The target is beta-L-arabinobiosidase (HypBA2) from Bifidobacterium longum subsp. longum, and the sequence shown may be just one domain of it. The site is a patch of strands and neighbouring loops.

Target sequence: TNVDSASKSTTNVAKDADVTGTTYAEKDTNYPAKNAVDGKTVMESFWGTKGSENKTDTLNIKFKDGKQKIDDIRLYFYQSSSSQTISGYAEPANYKLEYQKDDGTWAPIADQVRTPNYAGANYNRIQFTPVETTTIRVTFTPQAGMAVGVKEIEAYNT

The binder is an antibody Fv, which starts as: VH: QVQLVQSGAEVKKPGASVKVSCKAFGYTFTGHWLHWVRQAPGQGLEWVGWINPNSGDTNYAQKFQGRVTMTRDTSISTAYMELSRLRSDDTAVYYCARVRWGYDAFDIWGQGTMVTVSS VL: DIQMTQSPSSVSASVGDRVTIACRASQSISSYLNWYQQRPGKAPQLLIYAASSLQSGVPSRFSGSGSGTDFTLTINSLQPEDFATYYCQQSYYTPWTFGGGTKLEIK

Co-folded model of the target and the binder:
């Protein structure tokens, strides 16, 4: 039983997810939403919101294999540096994690333990009471004067 | 044991300024945002703004833009709200409150600081 | 800004009664709706978060429901300590806004 729990997921179920429904995703950005689910955490493979006039932007992740049980989300942010040609990106001021219930309504993911507790510049791990869902979404509030870049979002059952 | 302790009551004249303090105990001060909320006598709750104690970033309700300044001193785990050009309708109890991330709710409130503005 | 309309503004009830308080948001706030209890002369205290989840230490006679724009706080079998003012509050985006409050008075 312990082995089953410890080995439940080596599979990132968000990889290659359907990102339809993401705000500021497709026609208005050089860094489309699919970059956040392509399995790459390297620089320049990110979903970028630079140019968005929205107060917040939402990344929508519909798992390709249907309903999944998850308890662990990992978020990787792009952060511009003085040595980069891609400017104006920093981790968000805030992010909200939600899952879609069976009746199609959305609920906040409960009992989150965030590491770090605020949005970290690169890697963020969010552990929570397991949910079973087909779809998650993350809503980002940018820091003043900055845009949000998401290199990757991963979801696991750990 | 987690608590927010605010400075004592203040009586001010119109046109003056007031600075209210909020000291955090029992948790990592920089790990949670603080919000300020006020309540005029016999009235409801009104959001003033927030501060991120880690970065110092702030956001103020439009009504208070230009009159409110929120700061913090991380070495003593204390946040401050300063309201300038006071008017009689600024008379209220001012609360600081901690945000619990994920649910985005005010899980810990300071005891409140009464600010009375009278001529 | 998201406006929160709370009703009724006051209610008079007896110990043992069931009371329901409504809160409506001017646009969808998903389930980012919180309820606070405020006793006279005291700071507000968190009662319910995420529309329906009870804060630690809150009695089970309190319950919350709703999503989107319409939310309800229900208190079953009122106790003497429940006579207070109740506020709903959205935390979906800034400015975070409160309902006008519902004062619950003993009959």
């Amino acid at each position: 039983t312990n082995v089953d729990s410890a080995s439940k997921s080596t599979t990132n179920v968000a990889k290659d997810a359907d990102v339809t429904g993401t705000t500021y995703a497709e026609k208005d950005t050089n860094y489309p939403a699919k970059n956040a689910v392509d399995g790459k955490t390297v620089m320049e493979s990110f979903w970028g919101t630079k140019g968005s006039e929205n107060k917040t932007d939402t990344l929508n992740i519909k798992f390709k294999d249907g309903k999944q049980k998850i308890d662990d989300i990992r978020l990787y942010f792009y952060q511009s540096s003085s040595s980069q040609t891609i400017s104006g990106y920093a981790e968000p001021a805030n992010y909200k994690l939600e899952y879609q219930k069976d009746d199609g309504t959305w609920a906040p993911i409960a009992d989150q333990v965030r590491t770090p507790n605020y949005a970290g510049a690169n890697y963020n791990r969010i552990q929570f009471t397991p949910v079973e869902t087909t779809t998650i979404r993350v809503t980002f509030t940018p820091q003043a004067g900055m845009a949000v870049g998401v290199k990757e979002i991963e979801a696991y059952n750990t | 044991q987690v608590q927010l302790v605010q400075s004592g009551a203040e009586v001010k004249k119109p046109g003056a300024s007031v600075k209210v303090s909020c000291k955090a105990f029992g948790y990592t001060f920089t790990g949670h945002w603080l919000h300020w909320v006020r309540q005029a006598p016999g009235q409801g709750l009104e959001w003033v703004g927030w501060i991120n104690p880690n970065s110092g970033d702030t956001n103020y309700a439009q009504k208070f833009q230009g009159r409110v300044t929120m700061t913090r001193d991380t070495s003593i785990s204390t946040a401050y709200m300063e309201l300038s050009r006071l008017r009689s309708d600024d008379t209220a109890v001012y609360y600081c409150a901690r945000v619990r991330w994920g649910y985005d709710a005010f899980d810990i409130w300071g005891q409140g600081t009464m600010v009375t503005v009278s001529s | 800004d998201i406006q929160m309309t709370q009703s009724p503004s006051s209610v008079s009830a007896s110990v043992g009664d069931r009371v329901t308080i409504a809160c409506r948001a001017s646009q969808s706030i998903s389930s980012y709706l919180n309820w606070y209890q405020q006793r006279p002369g005291k700071a507000p205290q968190l009662l319910i978060y995420a529309a329906s989840s009870l804060q630690s230490g809150v009695p089970s006679r309190f319950s919350g429901s709703g999503s989107g724009t319409d939310f309800t706080l229900t208190i079953n079998s009122l106790q003497p300590e429940d006579f207070a003012t109740y506020y709903c509050q959205q935390s979906y985006y800034t400015p975070w806004t409160f309902g006008g409050g519902t004062k619950l008075e003993i009959k």

Numbering is sequential along each chain; antibody residues are marked VH or VL, and unmarked residues are the target's. Structures and outcomes alike are computed, not measured, and reflect how a structure prediction model rates each interface. The parent is the best design so far, initially the starting Fv.

Problem 1. The starting Fv cannot be placed reliably, so the contacts of VH W33 in CDR-H1 are unknown. What does VH W33G do?

Solution. Predicted binding is far stronger, and this becomes the parent. The VH G33 backbone hydrogen-bonds to Y118. Removing the indole may let the loop settle against this tyrosine.

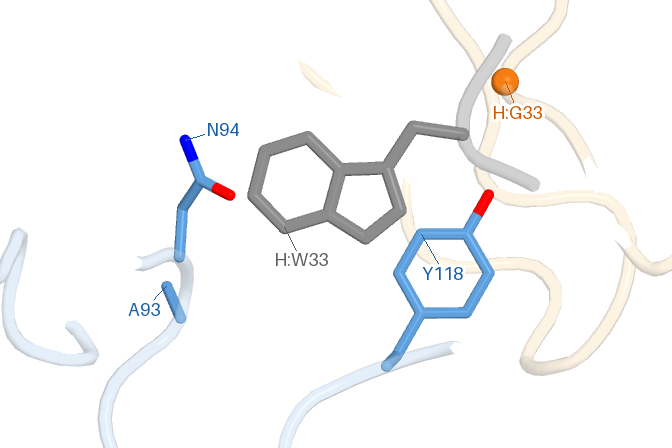
VH W33G, with the old side chain gray, the new one orange, and target A93, N94 and Y118 blue. These views use one predicted model apiece and draw its polar contacts as dashes; some don't hold up in repeat predictions, and the text doesn't count them.

Problem 2. VH G31 grazes N117, and VH G33 bonds to Y118. How do VH G31Y and G33Y fare?

Solution. The design ranks far lower, so the parent stays. No reliable placement remains, perhaps because the tyrosines crowd CDR-H1 or restrict its backbone.

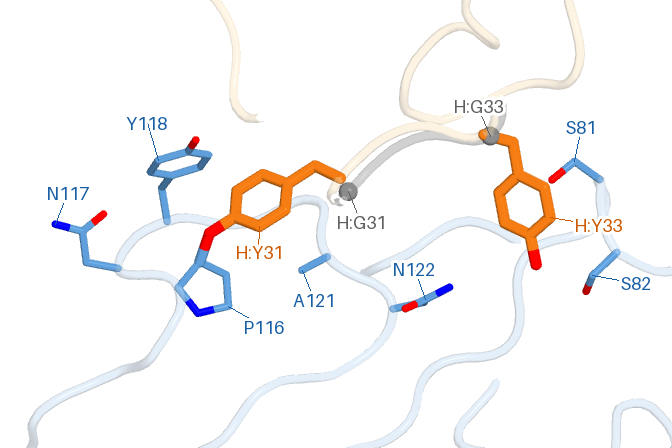
VH G31Y and G33Y, the old binder overlaid on the new pose, with target P116, N117 and Y118.

Problem 3. VH N52 rests against Y118, VH W101 against R114, N117 and Y118, and the VL S91 backbone hydrogen-bonds to K96. What follows from VH N52F, VH W101D and VL S91E?

Solution. Together they are expected to reduce affinity sharply, and are dropped. The pose becomes uncertain. Trading an aromatic surface for a small charged group could cost packing, but any of the replacements may be responsible.

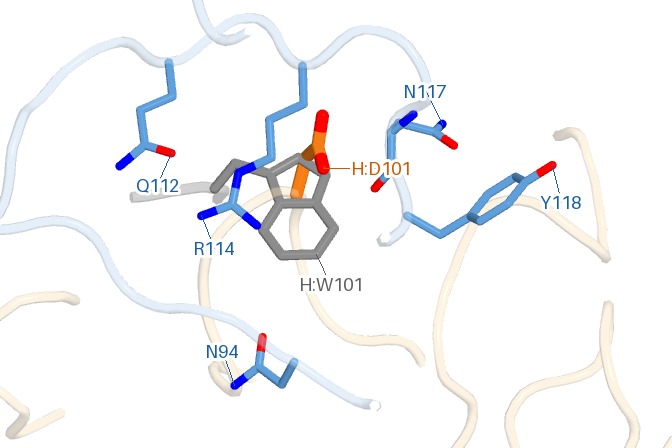
VH W101D with target R114, N117 and Y118.

Problem 4. VH G33 bonds to Y118, while VH A105 in CDR-H3 has no lasting target contact. What about VH G33Y with VH A105Y?

Solution. This design is much less likely to bind, by the model, and is set aside. It finds no dependable pose; the added rings may distort the VH loops.

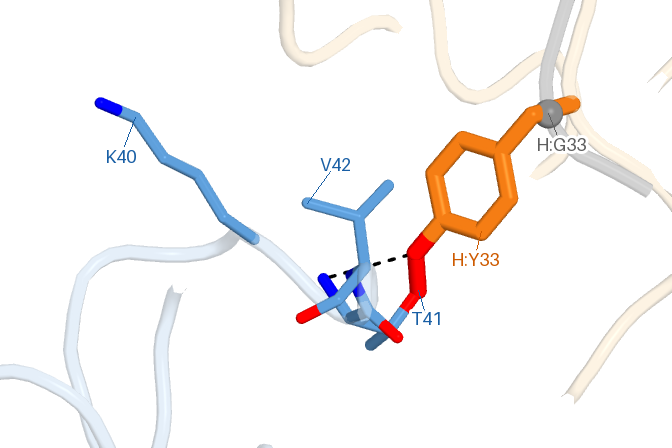
VH G33Y, the old binder overlaid on the new pose, with target K40, T41 and V42.

Problem 5. VL Q27 and S53 lack stable target contacts, and VL T94 brushes K55. What do VL Q27E, S53R and T94Y, one in each CDR, achieve?

Solution. The design outperforms the parent in silico and replaces it. VL R53 lightly touches A110, VL Y94 grazes N94, and VL E27 remains unengaged. Such faint contacts do not explain the gain.

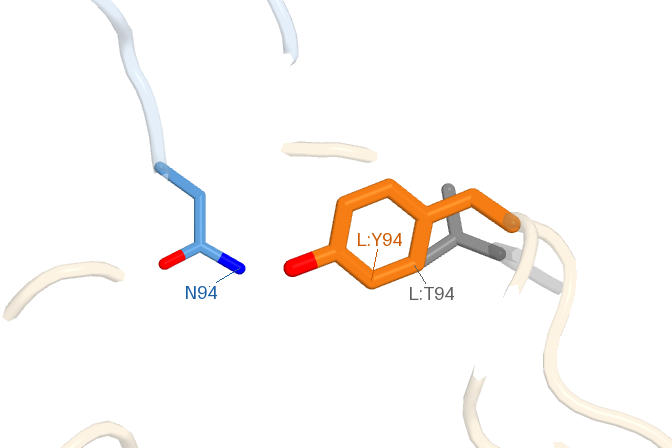
VL T94Y with target N94.

Problem 6. VH G33 still bonds to Y118, and VH V99 in CDR-H3 has no regular target partner. How does VH G33Y do alongside VH V99L?

Solution. Predicted binding is far weaker, and the parent stands. The pose is unresolved. Every design with VH Y33 shares this result, which casts suspicion on it, though it is never tested alone.

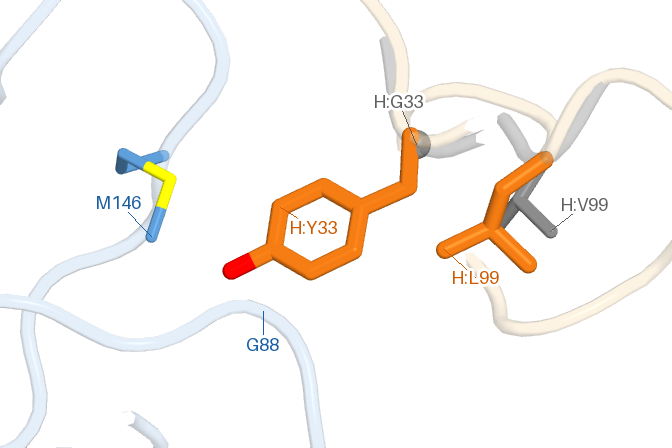
VH G33Y and V99L, the old binder overlaid on the new pose, with target G88 and M146.

Problem 7. The VH H32 backbone bonds to Y118, and VH D104 forms a salt bridge with K96. VL S31 bonds to the W106 backbone and lies against P108, while VL R53 skims A110. What comes of VH H32D, VH D104W, VL S31L and VL R53Y?

Solution. The design underperforms badly in silico and is discarded. Its placement is unclear. Losing the salt bridge and the serine hydroxyl is a plausible cause, but the effects cannot be separated.

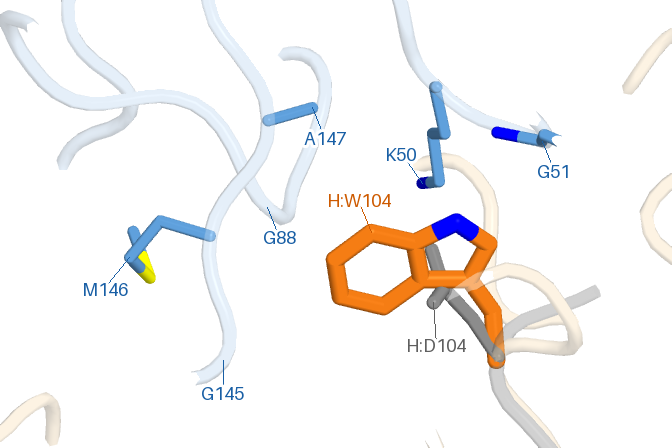
VH D104W, the old binder overlaid on the new pose, with target K50, G88 and M146.

Problem 8. VH G33 bonds to Y118; in CDR-L3, VL Y92 leans on K96 and VL Y93 brushes T56. VH D57 and VL W96 have no firm target contact. How do VH G33S and D57N fare with VL Y92W, Y93T and W96Y?

Solution. The combination ranks higher and becomes the parent. VL W92 lies across K96, E98 and T139, its backbone bonding to K96, and VL T93 grazes K55 and T56. VH N57 hydrogen-bonds to Q143, VL Y94 and Y96 bond to N94, and VH W50 meets A93. VH S33 releases Y118, and VL S31 loses its bond to W106. The broader ring and new polar contacts probably outweigh these losses, though no single replacement can take credit.

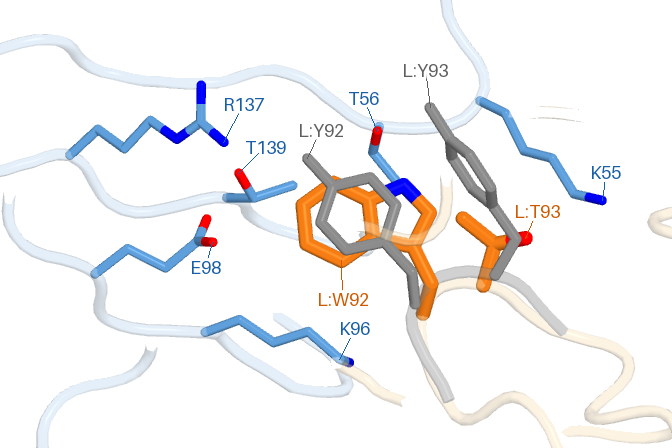
VL Y92W and Y93T with target K55, T56, K96, E98 and T139.

Problem 9. VH R100 in CDR-H3 has no persistent target contact. What does VH R100W change?

Solution. Predicted binding is about the same, so the parent stays. The tryptophan is equally unengaged, which likely explains the tie. Elsewhere, VL A50 meets P108 and VL Y96 loses its bond to N94.

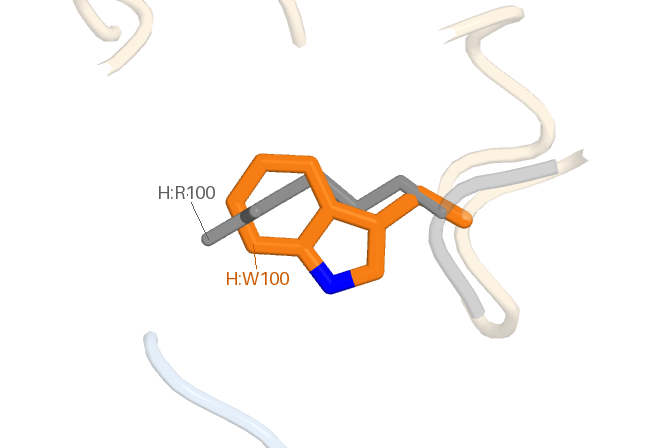
VH R100W, with no target residue near enough to draw.

Problem 10. VH S33, VH R100 and VL S28 all lack consistent target contacts. What happens with VH S33A, VH R100Y and VL S28E?

Solution. The design ranks about level with the parent and is not kept. None of the new residues engages the target, suggesting that these positions have some latitude.

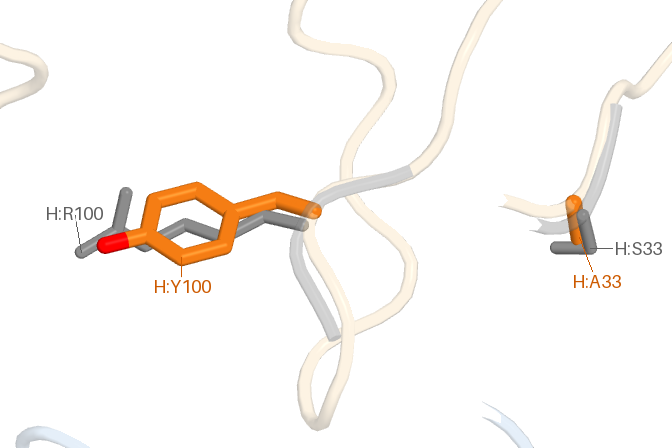
VH S33A and R100Y, with no target residue within drawing range.

Problem 11. VH W101 in CDR-H3 now sits against N117 and Y118. What is the effect of VH W101H?

Solution. It is expected to enhance affinity and is carried forward. Histidine keeps that packing and hydrogen-bonds to the N117 backbone. VH H32 also bonds to N117, while VH Y103 settles against Q112 and bonds to its backbone. The smaller, more polar ring seems to fit this loop better.

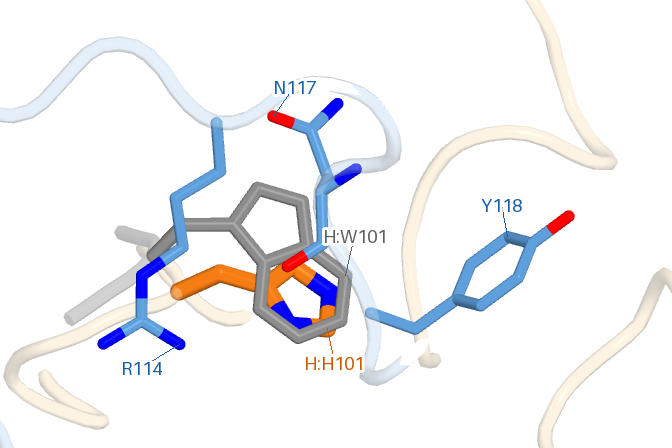
VH W101H with target R114, N117 and Y118.

Problem 12. VH S33 now grazes Y118, and VH G102 skims K96, Q112 and R114. How do VH S33F and G102A compare?

Solution. The design is about as likely to bind, by the model, and the parent remains. VH F33 presses against Y118, VH A102 against Q112 and R114, and the VH T30 backbone bonds to Y118. These gains may be cancelled by losing the bond from VH H101 to N117 and packing by VH N54 and Y103. A ring is evidently tolerable at VH 33 in this setting.

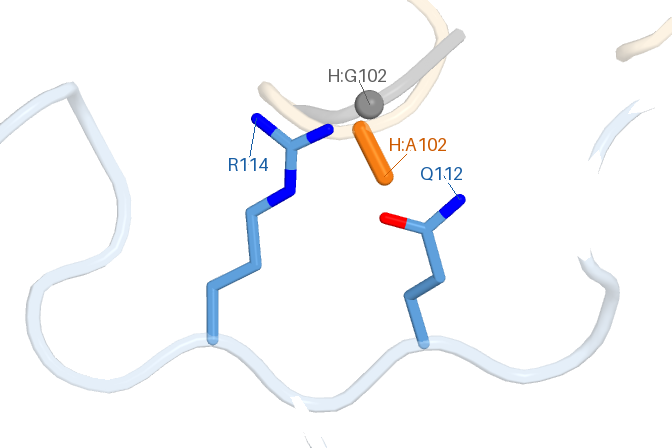
VH G102A with target Q112 and R114.

Problem 13. VH T30 brushes Y118, while VL W92 covers K96 and T139 and makes a backbone bond to K96. What do VH T30Y and VL W92I do?

Solution. Predicted binding is much weaker, and both are dropped. VH Y30 still only brushes Y118, and VL I92 scarcely reaches K96. VH contacts shift too, with some gained but the bonds to Q143 and the N117 backbone lost. The likeliest cause is that branched isoleucine cannot replace a flat indole over the lysine.

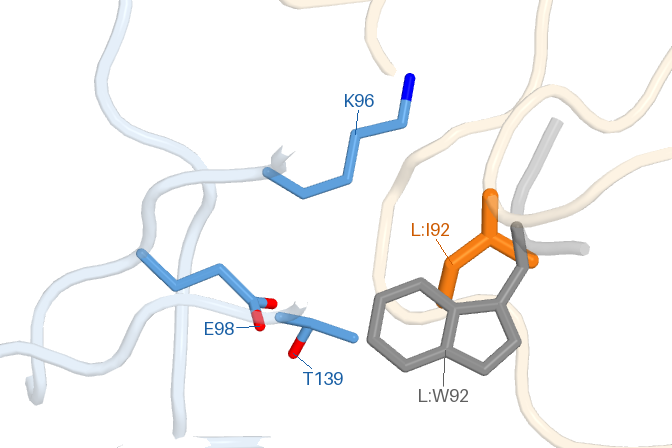
VL W92I with target K96, E98 and T139.

Problem 14. VL R53 in CDR-L2 makes glancing contact with A110. How does VL R53W fare?

Solution. It underperforms in silico, leaving the parent in place. Tryptophan rests on A110, and the backbones of VH T30, H32 and S33 bond to Y118. However, VH H32 and H101 lose their bonds to N117, and VH N54 its bond to Y118, apparently a poor trade.

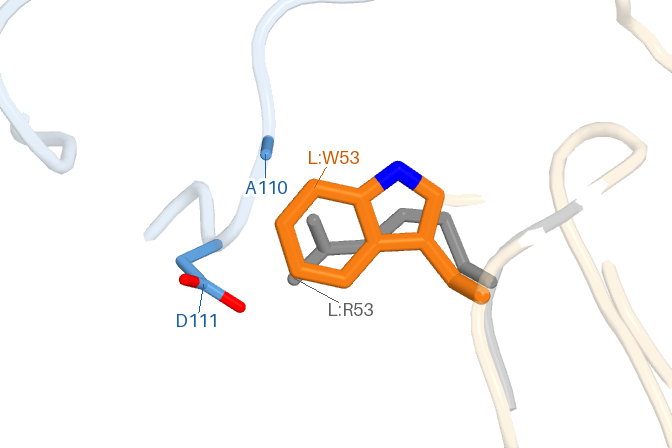
VL R53W with target A110 and D111.

Problem 15. VH G102 skims K96, Q112 and R114, and VL R53 grazes A110. What if VH G102A accompanies VL R53W?

Solution. Predicted binding roughly matches that of the parent, which is retained. VH A102 meets Q112 and VL W53 covers P108 and A110, with further packing gained at Y118, K55 and A93. VH H32 and H101 again lose their N117 bonds, and VH Y103 its Q112 packing. The alanine appears to offset the cost of VL R53W, perhaps by filling space beside Q112.

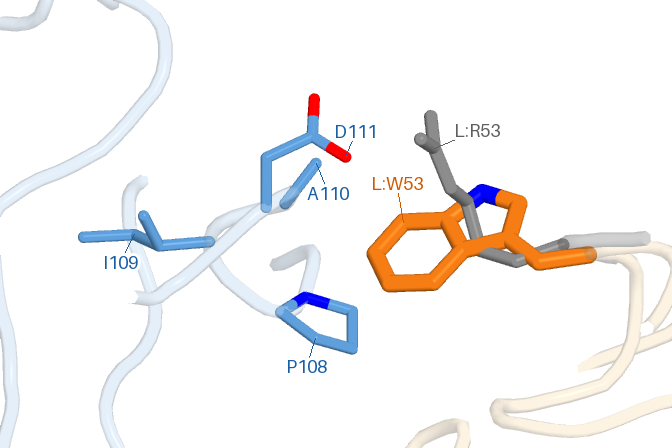
VL R53W with target P108, I109, A110 and D111.

The best overall is design 11, which ranks far higher than the start and has a confidently predicted interface. It carries VH W33S, D57N and W101H, with VL Q27E, S53R, Y92W, Y93T, T94Y and W96Y.

Its sequence is: VH: QVQLVQSGAEVKKPGASVKVSCKAFGYTFTGHSLHWVRQAPGQGLEWVGWINPNSGNTNYAQKFQGRVTMTRDTSISTAYMELSRLRSDDTAVYYCARVRHGYDAFDIWGQGTMVTVSS VL: DIQMTQSPSSVSASVGDRVTIACRASESISSYLNWYQQRPGKAPQLLIYAASRLQSGVPSRFSGSGSGTDFTLTINSLQPEDFATYYCQQSWTYPYTFGGGTKLEIK

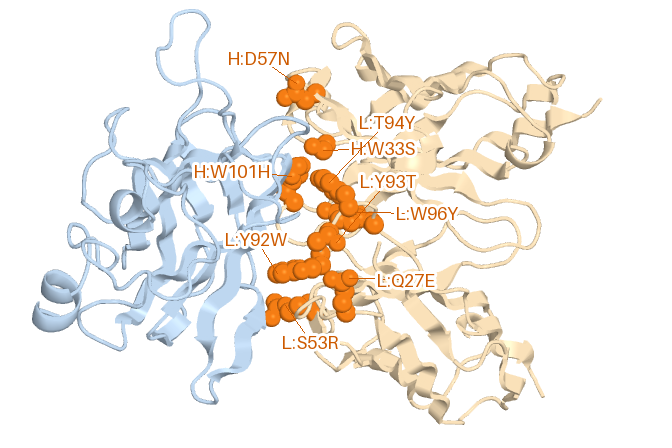
The whole final complex, with the target pale blue, the binder pale orange, and side chains that differ from the start as orange spheres.

On the target's strands, the predictions favor aromatic side chains: VL W92 over K96 and T139, VL Y32 against K96 and E98, VL Y94 at N94 and T141, and VH W50 at A93. On its loops, they favor hydrogen-bonding residues: VH H32 and H101 at N117, VH N54 at Y118, VH N57 at Q143, and VH Y103 along the backbone of I109, D111 and Q112.

Small residues are the safer modelled choice at VH 33, although phenylalanine is tolerated alongside VH A102. The predictions discourage the original tryptophan there and VL R53W alone, and, on evidence from combinations only, VH Y33, VH D101 and VL I92. Extra packing brings no predicted gain when it costs hydrogen bonds to N117.